The target, a ricin B lectin domain-containing protein from Streptomyces: MRIRTAALATAAAATLGTVLTAAPAQAAPRYNISINIADAFCLDIPNSNPYNGQVVQQWTCNDSNAQKWNVLDSGSHYFKVQSAAWPQFCLNNWSGGGAQGDYIKLYNCDSVDSNFNTVGADFGNYWQFQPMKASANCVNMYGGQTPGAVMRLFPCSDTGPNSRFRLYPIW

The starting binder, a 78-residue minibinder: MEKIKKELLKDMKGFSTVDRIAGYAYLRDALEKNSPEKLKEKFANLTPEEIKAYFRKKFPDNPELAEYLAKIFFKLFA

Co-folded model of the target and the binder:
């Protein structure tokens, strides 16, 4: 009884259940996300300590789990930026609004406020990230190119280095 | 580089934003780490199907993106 079911399912699953990559060490969507085109700083979870409401900072690029991100399709041109090491957490538009100065913090990936789109992009060189509910403000590293600067919202019309993100695949 | 980026942009308008991000990130990473001659050497004598298999291993969860990149790399480097 279970032997027949297991054998049939195993046979079919073995051909398709190897599922393209039964041992796929690294799916392509993991990234370091560098601010500016110079890759000196990476998006980072402070002290590798994720929690709901934790700010997101830039920090010297390193190999830590705090700097590893997935980019997930969320439909209708939106995507989520998820911690790869702590996948319950995503970048989130914390206030649920779109005002200049609002913080980006970690929160539940299921939240509508964890949805972003891109604006003002030079595909492959840099991207700007706009929260779903922000009509004119994009993610910006407040305080410039310094370690410990945090993610907040600033006008998308400012295409300077503090609002430019490059994604570097981790293979 | 610029020609390759233009080809990607032209052909990717039906892809999701996430797939465009992934495709451009892979392409830039490959071109920054390899000369065109090294890429041609890597893909020389491979069939379109073999190149497709290579990209399916890279993008196991996105067969459409894998097939698209395989087509571009075959055109440019095979």
């Amino acid at each position: 009884m279970r032997i027949r079911t297991a054998a049939l399912a195993t046979a079919a699953a073995a051909t398709l259940g190897t599922v393209l990559t039964a041992a796929p060490a690294q799916a392509a969507p993991r990234y370091n996300i560098s601010i500016n085109i110079a890759d000196a700083f990476c998006l980072d979870i402070p002290n590798s300590n994720p929690y709901n409401g934790q700010v997101v900072q830039q920090w010297t690029c390193n190999d830590s789990n705090a700097q590893k991100w997935n980019v997930l399709d969320s439909g209708s041109h939106y995507f989520k930026v998820q911690s790869a090491a702590w996948p319950q957490f995503c970048l989130n538009n914390w206030s649920g609004g779109g005002a200049q100065g609002d913080y980006i913090k970690l929160y539940n990936c299921d939240s509508v406020d964890s949805n972003f789109n891109t604006v003002g992009a030079d595909f492959g060189n840099y991207w700007q990230f706009q929260p779903m509910k922000a009509s004119a403000n994009c993610v910006n590293m407040y305080g410039g190119q310094t370690p410990g600067a945090v993610m907040r919202l600033f006008p998308c019309s400012d295409t300077g280095p503090n609002s430019r993100f490059r994604l570097y695949p981790i293979w | 580089m610029e020609k390759i980026k233009k080809e990607l942009l032209k052909d990717m308008k039906g892809f999701s934003t996430v797939d465009r991000i992934a495709g451009y990130a892979y392409l830039r990473d490959a071109l920054e780490k390899n000369s065109p001659e090294k890429l041609k050497e890597k893909f020389a004598n491979l069939t379109p199907e073999e190149i497709k298999a290579y990209f399916r291993k890279k993008f196991p969860d996105n067969p459409e993106l894998a097939e698209y990149l395989a087509k571009i790399f075959f055109k440019l480097f095979a």

The site was a largely hydrophobic patch of the target, formed by the strand residues V71, F79, W127 and L167. It was bordered by the F123–N125 stretch and by R166, Y168, P169 and the terminal W171. The binder lay against it mainly through helix 2, with helices 1 and 4 at the edges. All structures and binding effects here are model predictions, not experimental findings.

Each design was built on the best one so far, the baseline. The first carried Y54E, at a position in the binder's helix 4 with no steady target contact. What happened to predicted binding was that it stayed about level. The pose shifted, but glutamate found no lasting partner either, which probably explains the indifference. The starting binder remained the baseline.

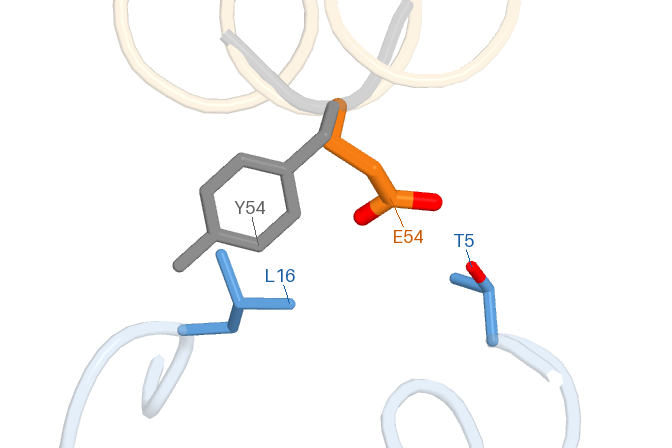
Y54E with target T5 and L16, showing the old side chain in gray, the new one in orange and target residues in blue. The close-ups each come from a single predicted structure, whose polar contacts are dashed; the text counts only contacts that most of the models share.

The next design combined A22K, P36I and K38E. A22, on helix 2, only grazed the target's Y31, and the two helix 3 residues had no steady contact. The set appeared to improve predicted binding, and it became the baseline. In a shifted pose, K22 lay against target Y31 and V71 and hydrogen-bonded to the V71 backbone, while I36 and E38 stayed off the interface. Lysine's long hydrocarbon stem and polar tip suit such a spot, though the three substitutions share the credit.

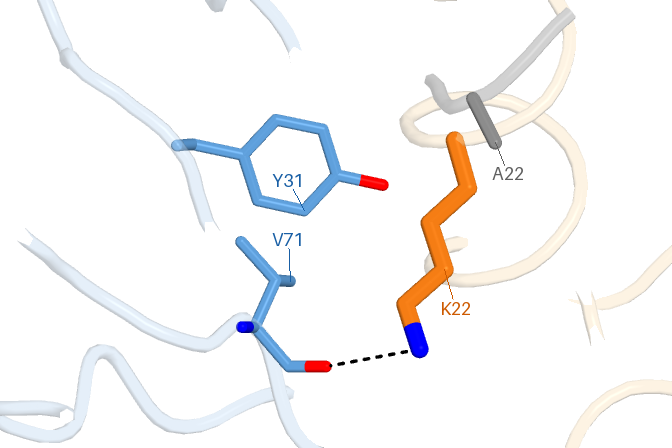
A22K with target Y31 and V71.

A25I, R28Q, R56H and F59I came next. A25 brushed the target's Y31, L167 and P169, and R28 touched its N125 and hydrogen-bonded to the G124 backbone. R56 had no steady contact, and F59 rested on target P29 and W171. Predicted binding after these substitutions was far weaker, with no reliable pose to inspect. A branched residue may have crowded position 25, but losing the arginine or the aromatic ring could matter as much.

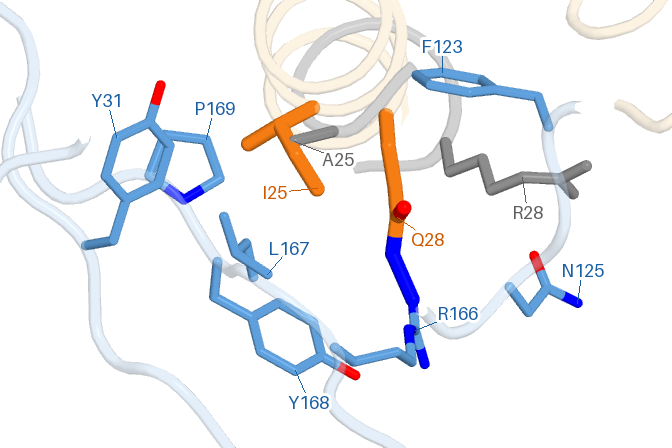
R28Q and A25I with target residues including Y31, N125, L167 and P169.

R20L changed a helix 2 arginine that made only glancing contact with the target's W127. Predicted binding went down. Leucine merely skimmed target F123 and W127, and the pose moved, bringing the binder's L9 onto F123. These contacts do not explain the loss.

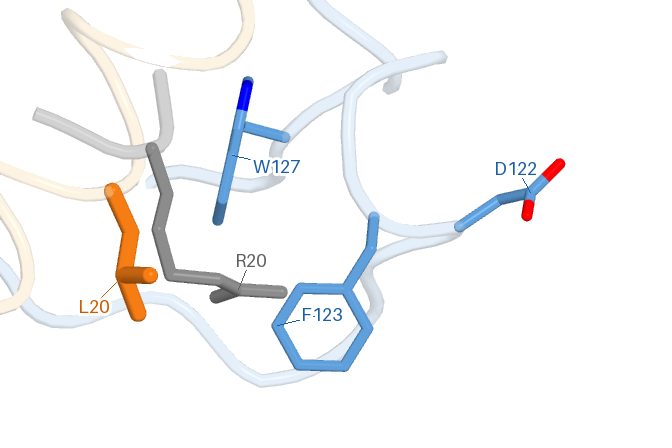
R20L with target D122, F123 and W127.

Another design joined Y26L, E32V and K57H. Y26 leaned on the target's W171, E32 lightly touched its R166 and Y168, and K57 had no steady partner. The combination appeared to impair predicted binding severely, and no dependable pose emerged. Leucine may be a poor replacement for a flat ring against tryptophan, though that substitution was never tested alone.

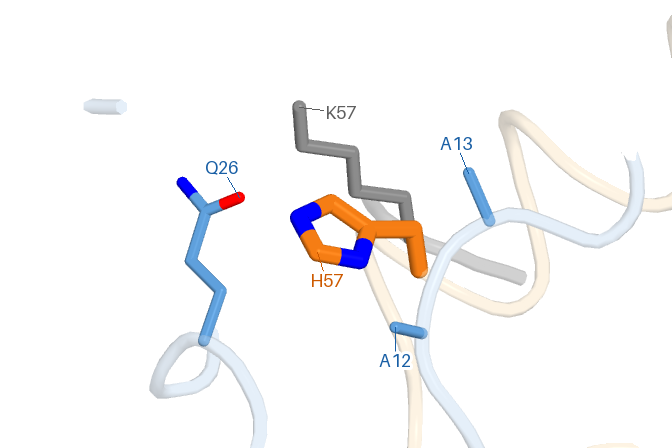
K57H with target A12, A13 and Q26.

K5L, Y24Q, Y54E and K57E were then made together. Of the old residues, only Y24 had a steady contact in the baseline, against the target's W127. Modelled binding afterwards was stronger, and all four were carried forward. Q24 still lay against W127 but also hydrogen-bonded to it and to the target's F123 backbone. L5 settled on target G124, E57 reached target R4, and E54 stayed clear. Glutamine's amide plausibly suits a rim with exposed backbone, although its contribution was not isolated.

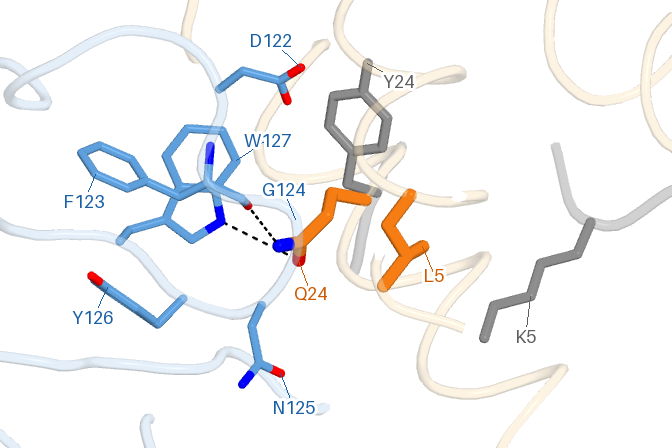
Y24Q and K5L with target D122 through W127.

T17Q, K22Y, Q24V and D29T all fell on helix 2. T17 touched the target's F79 and hydrogen-bonded to its H77 backbone, K22 and Q24 held the contacts just described, and D29 sat on target P169. Predicted binding dropped steeply. Q17 and Y22 kept their backbone hydrogen bonds, Q17 added one to target N117, and T29 stayed on P169. However, Y22 left Y31, and V24 could not make glutamine's hydrogen bonds. The pose also shifted, taking the binder's V18 off F79, so the cost may have been spread along the helix.

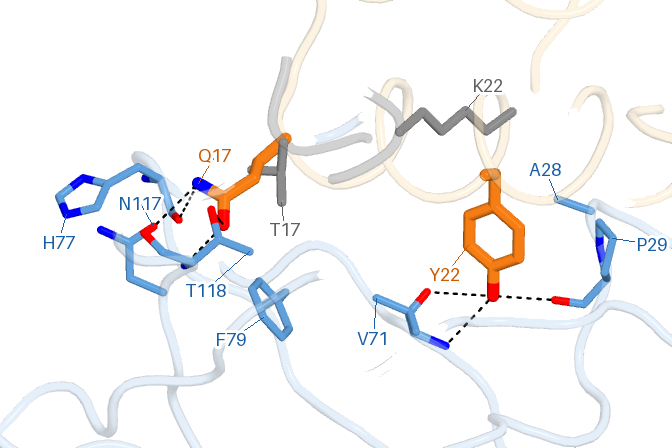
T17Q and K22Y with target residues including V71, H77, F79 and N117.

V18A shortened a helix 2 side chain that nestled against the target's V71, D73 and F79. It appeared to impair binding in the model. Alanine touched target V71, L72 and D73 but no longer reached F79. Valine's extra methyl groups probably filled this hydrophobic corner better.

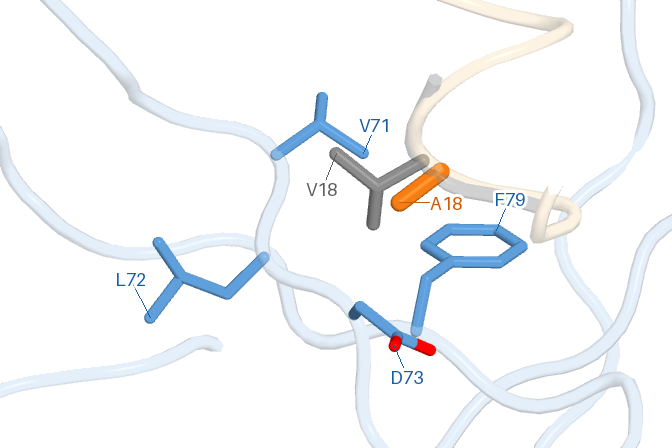
V18A with target V71, L72, D73 and F79.

R28K replaced an arginine that hydrogen-bonded to the target's G124 and N125 and lay against R166, despite their like charges. Predicted binding afterwards was about the same, so the baseline kept arginine. Lysine lost the N125 bonds but retained the G124 backbone bond and the R166 contact, and the binder's E32 formed a salt bridge with R166. A long side chain with a hydrogen-bonding, positive tip seemed sufficient here.

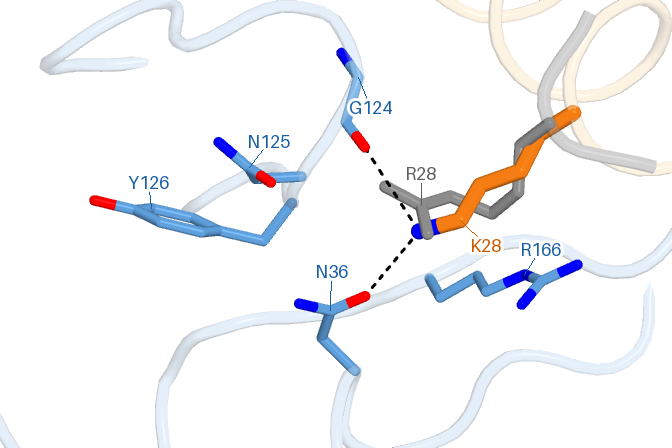
R28K with target residues including G124, N125 and R166.

The following design carried T17V, I21E and R28Q. T17 bonded to the target's H77 backbone and R28 to its G124 and N125, while I21 sat among its F79, T118, W127 and L167. Predicted binding fell sharply, leaving no trustworthy pose. Burying a charge in that hydrophobic hollow is a likely cause, but valine also removed the hydroxyl at 17 and glutamine shortened the reach at 28.

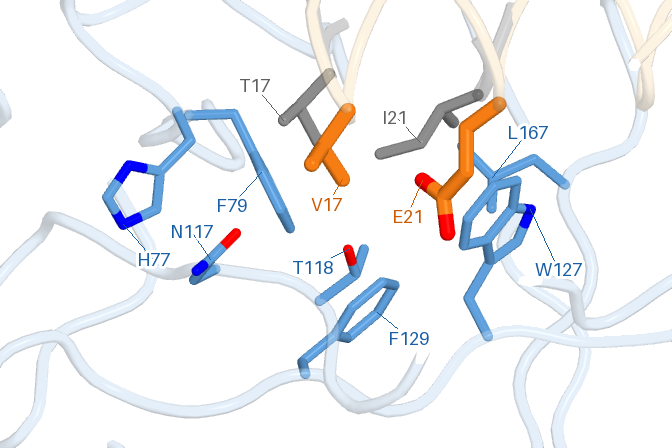
I21E and T17V with target residues including H77, F79, W127 and L167.

E2Y, L9R and R28V involved both of the first two helices. E2 touched the target's N125, L9 lay on its F123 and W127, and R28 bridged its G124, N125 and R166. Together they appeared to impair predicted binding greatly. Y2 had no steady contact, R9 exchanged the aromatic packing for a salt bridge with target D122, and V28 touched N125 without hydrogen bonding. The new salt bridge apparently could not repay those losses.

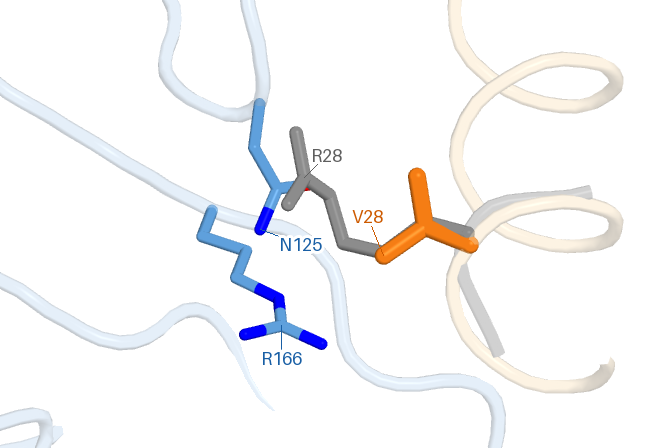
R28V with target N125 and R166.

Next were K10I, K22L and E57Q. K10 had no steady partner, K22 engaged the target's Y31 and V71, and E57 touched its R4. Computed binding after the change was weaker. I10 and Q57 made no lasting contact, and L22 kept Y31 but lost V71, including the backbone hydrogen bond. Like the earlier tyrosine, leucine did only part of lysine's job, which may account for some of the decline.

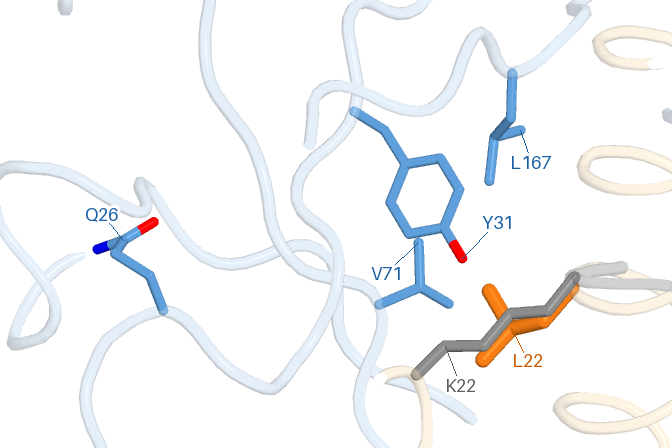
K22L with target Q26, Y31, V71 and L167.

D29T was also tried alone, replacing the helix 2 aspartate that rested on the target's P169. Predicted binding went up, and this design became the baseline. Threonine touched both Y168 and P169 of the target, and the binder's E32 gained a salt bridge to R166 and a hydrogen bond to Y168, though it also came near the like-charged D39. A neutral side chain with a methyl group probably suits those two rings better than a carboxylate. In the earlier group of four, its companions had presumably masked the benefit.

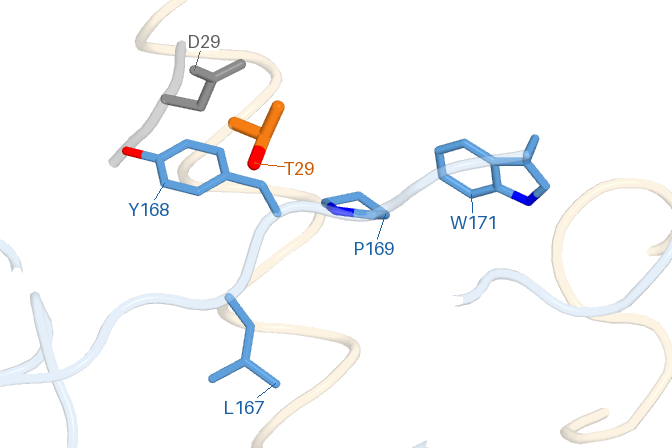
D29T with target L167, Y168, P169 and W171.

E2D, L9F, R28K and E57K formed another set. In this baseline, E2 grazed the target's F123, L9 lay on its A121 and W127, and E57 touched its Q26. R28 met target N125 and R166 and hydrogen-bonded to Y168 and the L167 backbone. The set appeared to impair modelled binding heavily. D2 lost contact, K57 only brushed Q26, F9 moved to F123, and K28 turned toward F123, G124 and N125. The shifted pose also took the binder's I21 off L167. Since lysine at 28 had been tolerated before, the other substitutions or its new surroundings may have been responsible.

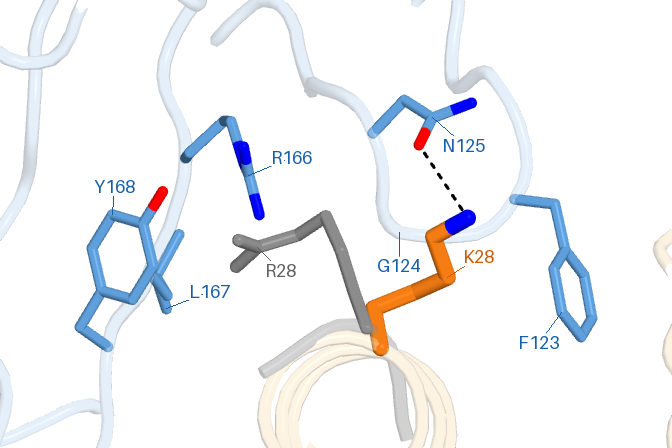
R28K with target F123, G124, N125, R166, L167 and Y168.

Then came I21L, R28Y, E57D and K58E. I21 filled the target's central hollow, R28 bonded to its L167 and Y168, E57 touched its Q26, and K58 held its W171. Predicted binding afterwards was much weaker. In an altered pose, L21 no longer reached L167, Y28 lay on target G124 and N125 without hydrogen bonds, D57 lost contact, and E58 left W171. The binder seemed to have loosened at both the center and the rim.

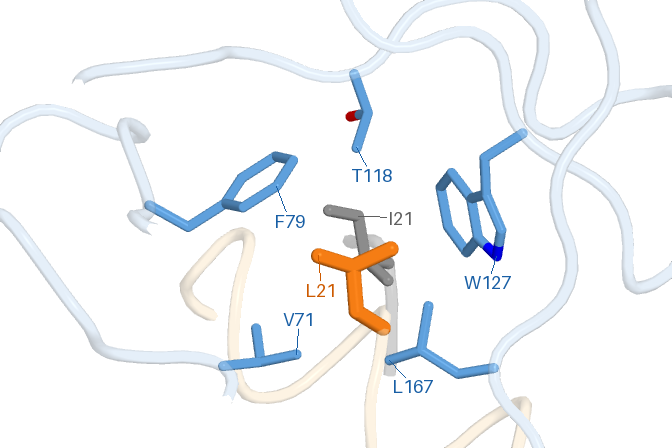
I21L with target V71, F79, T118, W127 and L167.

L9K, I21M, Q24F and T29D changed residues on either side of the hollow and within it. L9, I21 and Q24 all touched the target's W127, with Q24 also bonding to the G124 and N125 backbone, and T29 covered its Y168 and P169. Predicted binding went down a long way. The pose shifted, K9 moved to target F123, M21 traded T118 for V71, and F24 packed without hydrogen bonding. D29 lost Y168, and the salt bridge from the binder's E32 to R166 disappeared. That reversal of a helpful substitution probably explains part of the drop.

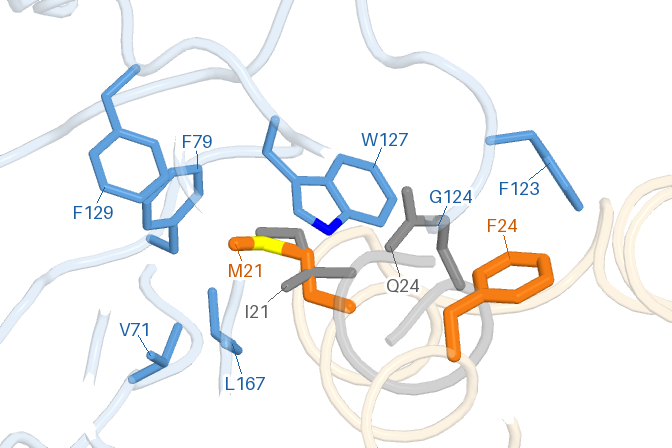
I21M and Q24F with target residues including V71, F79, F123, W127 and L167.

The best design overall was the one made by adding D29T alone. It carried K5L, A22K, Y24Q, D29T, P36I, K38E, Y54E and K57E, had a confidently modelled interface, and was predicted to bind far better than the starting binder.

Its sequence: MEKILKELLKDMKGFSTVDRIKGQAYLRTALEKNSIEELKEKFANLTPEEIKAEFREKFPDNPELAEYLAKIFFKLFA

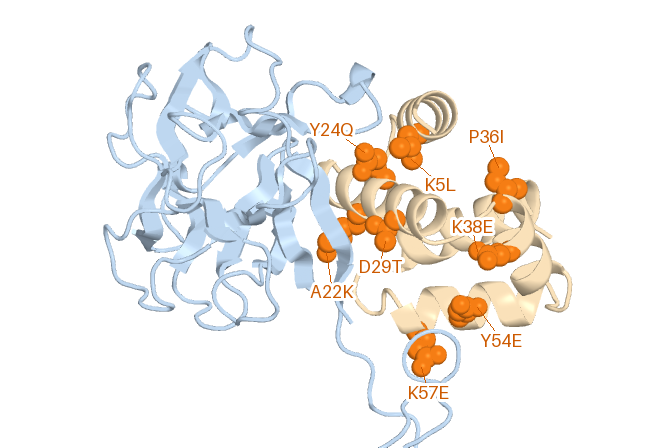
The final complex, with the target in pale blue, the binder in pale orange and side chains that differ from the start as orange spheres.

For this target, the predictions favor a helix with a hydrophobic center and polar edges. On the binder, that means isoleucine at 21 in the hollow formed by target F79, T118, W127 and L167, valine at 18 beside V71, and leucine at 9 against W127. Around them, the favored design used T17, K22 and Q24 to hydrogen-bond to exposed target backbone. Position 28 suited a long, positive hydrogen-bond donor, and position 29 a small neutral side chain against target Y168 and P169, with the binder's E32 pairing with R166. The binder's Y26, K58 and F59 held the target's W171.

The clearest things to avoid, according to the single substitutions, are trimming V18, replacing R20 with leucine and leaving aspartate at 29. The combined substitutions also argue, less directly, against charge at 9 or 21, reshaping I21, and putting side chains that cannot hydrogen-bond at 22, 24 or 28.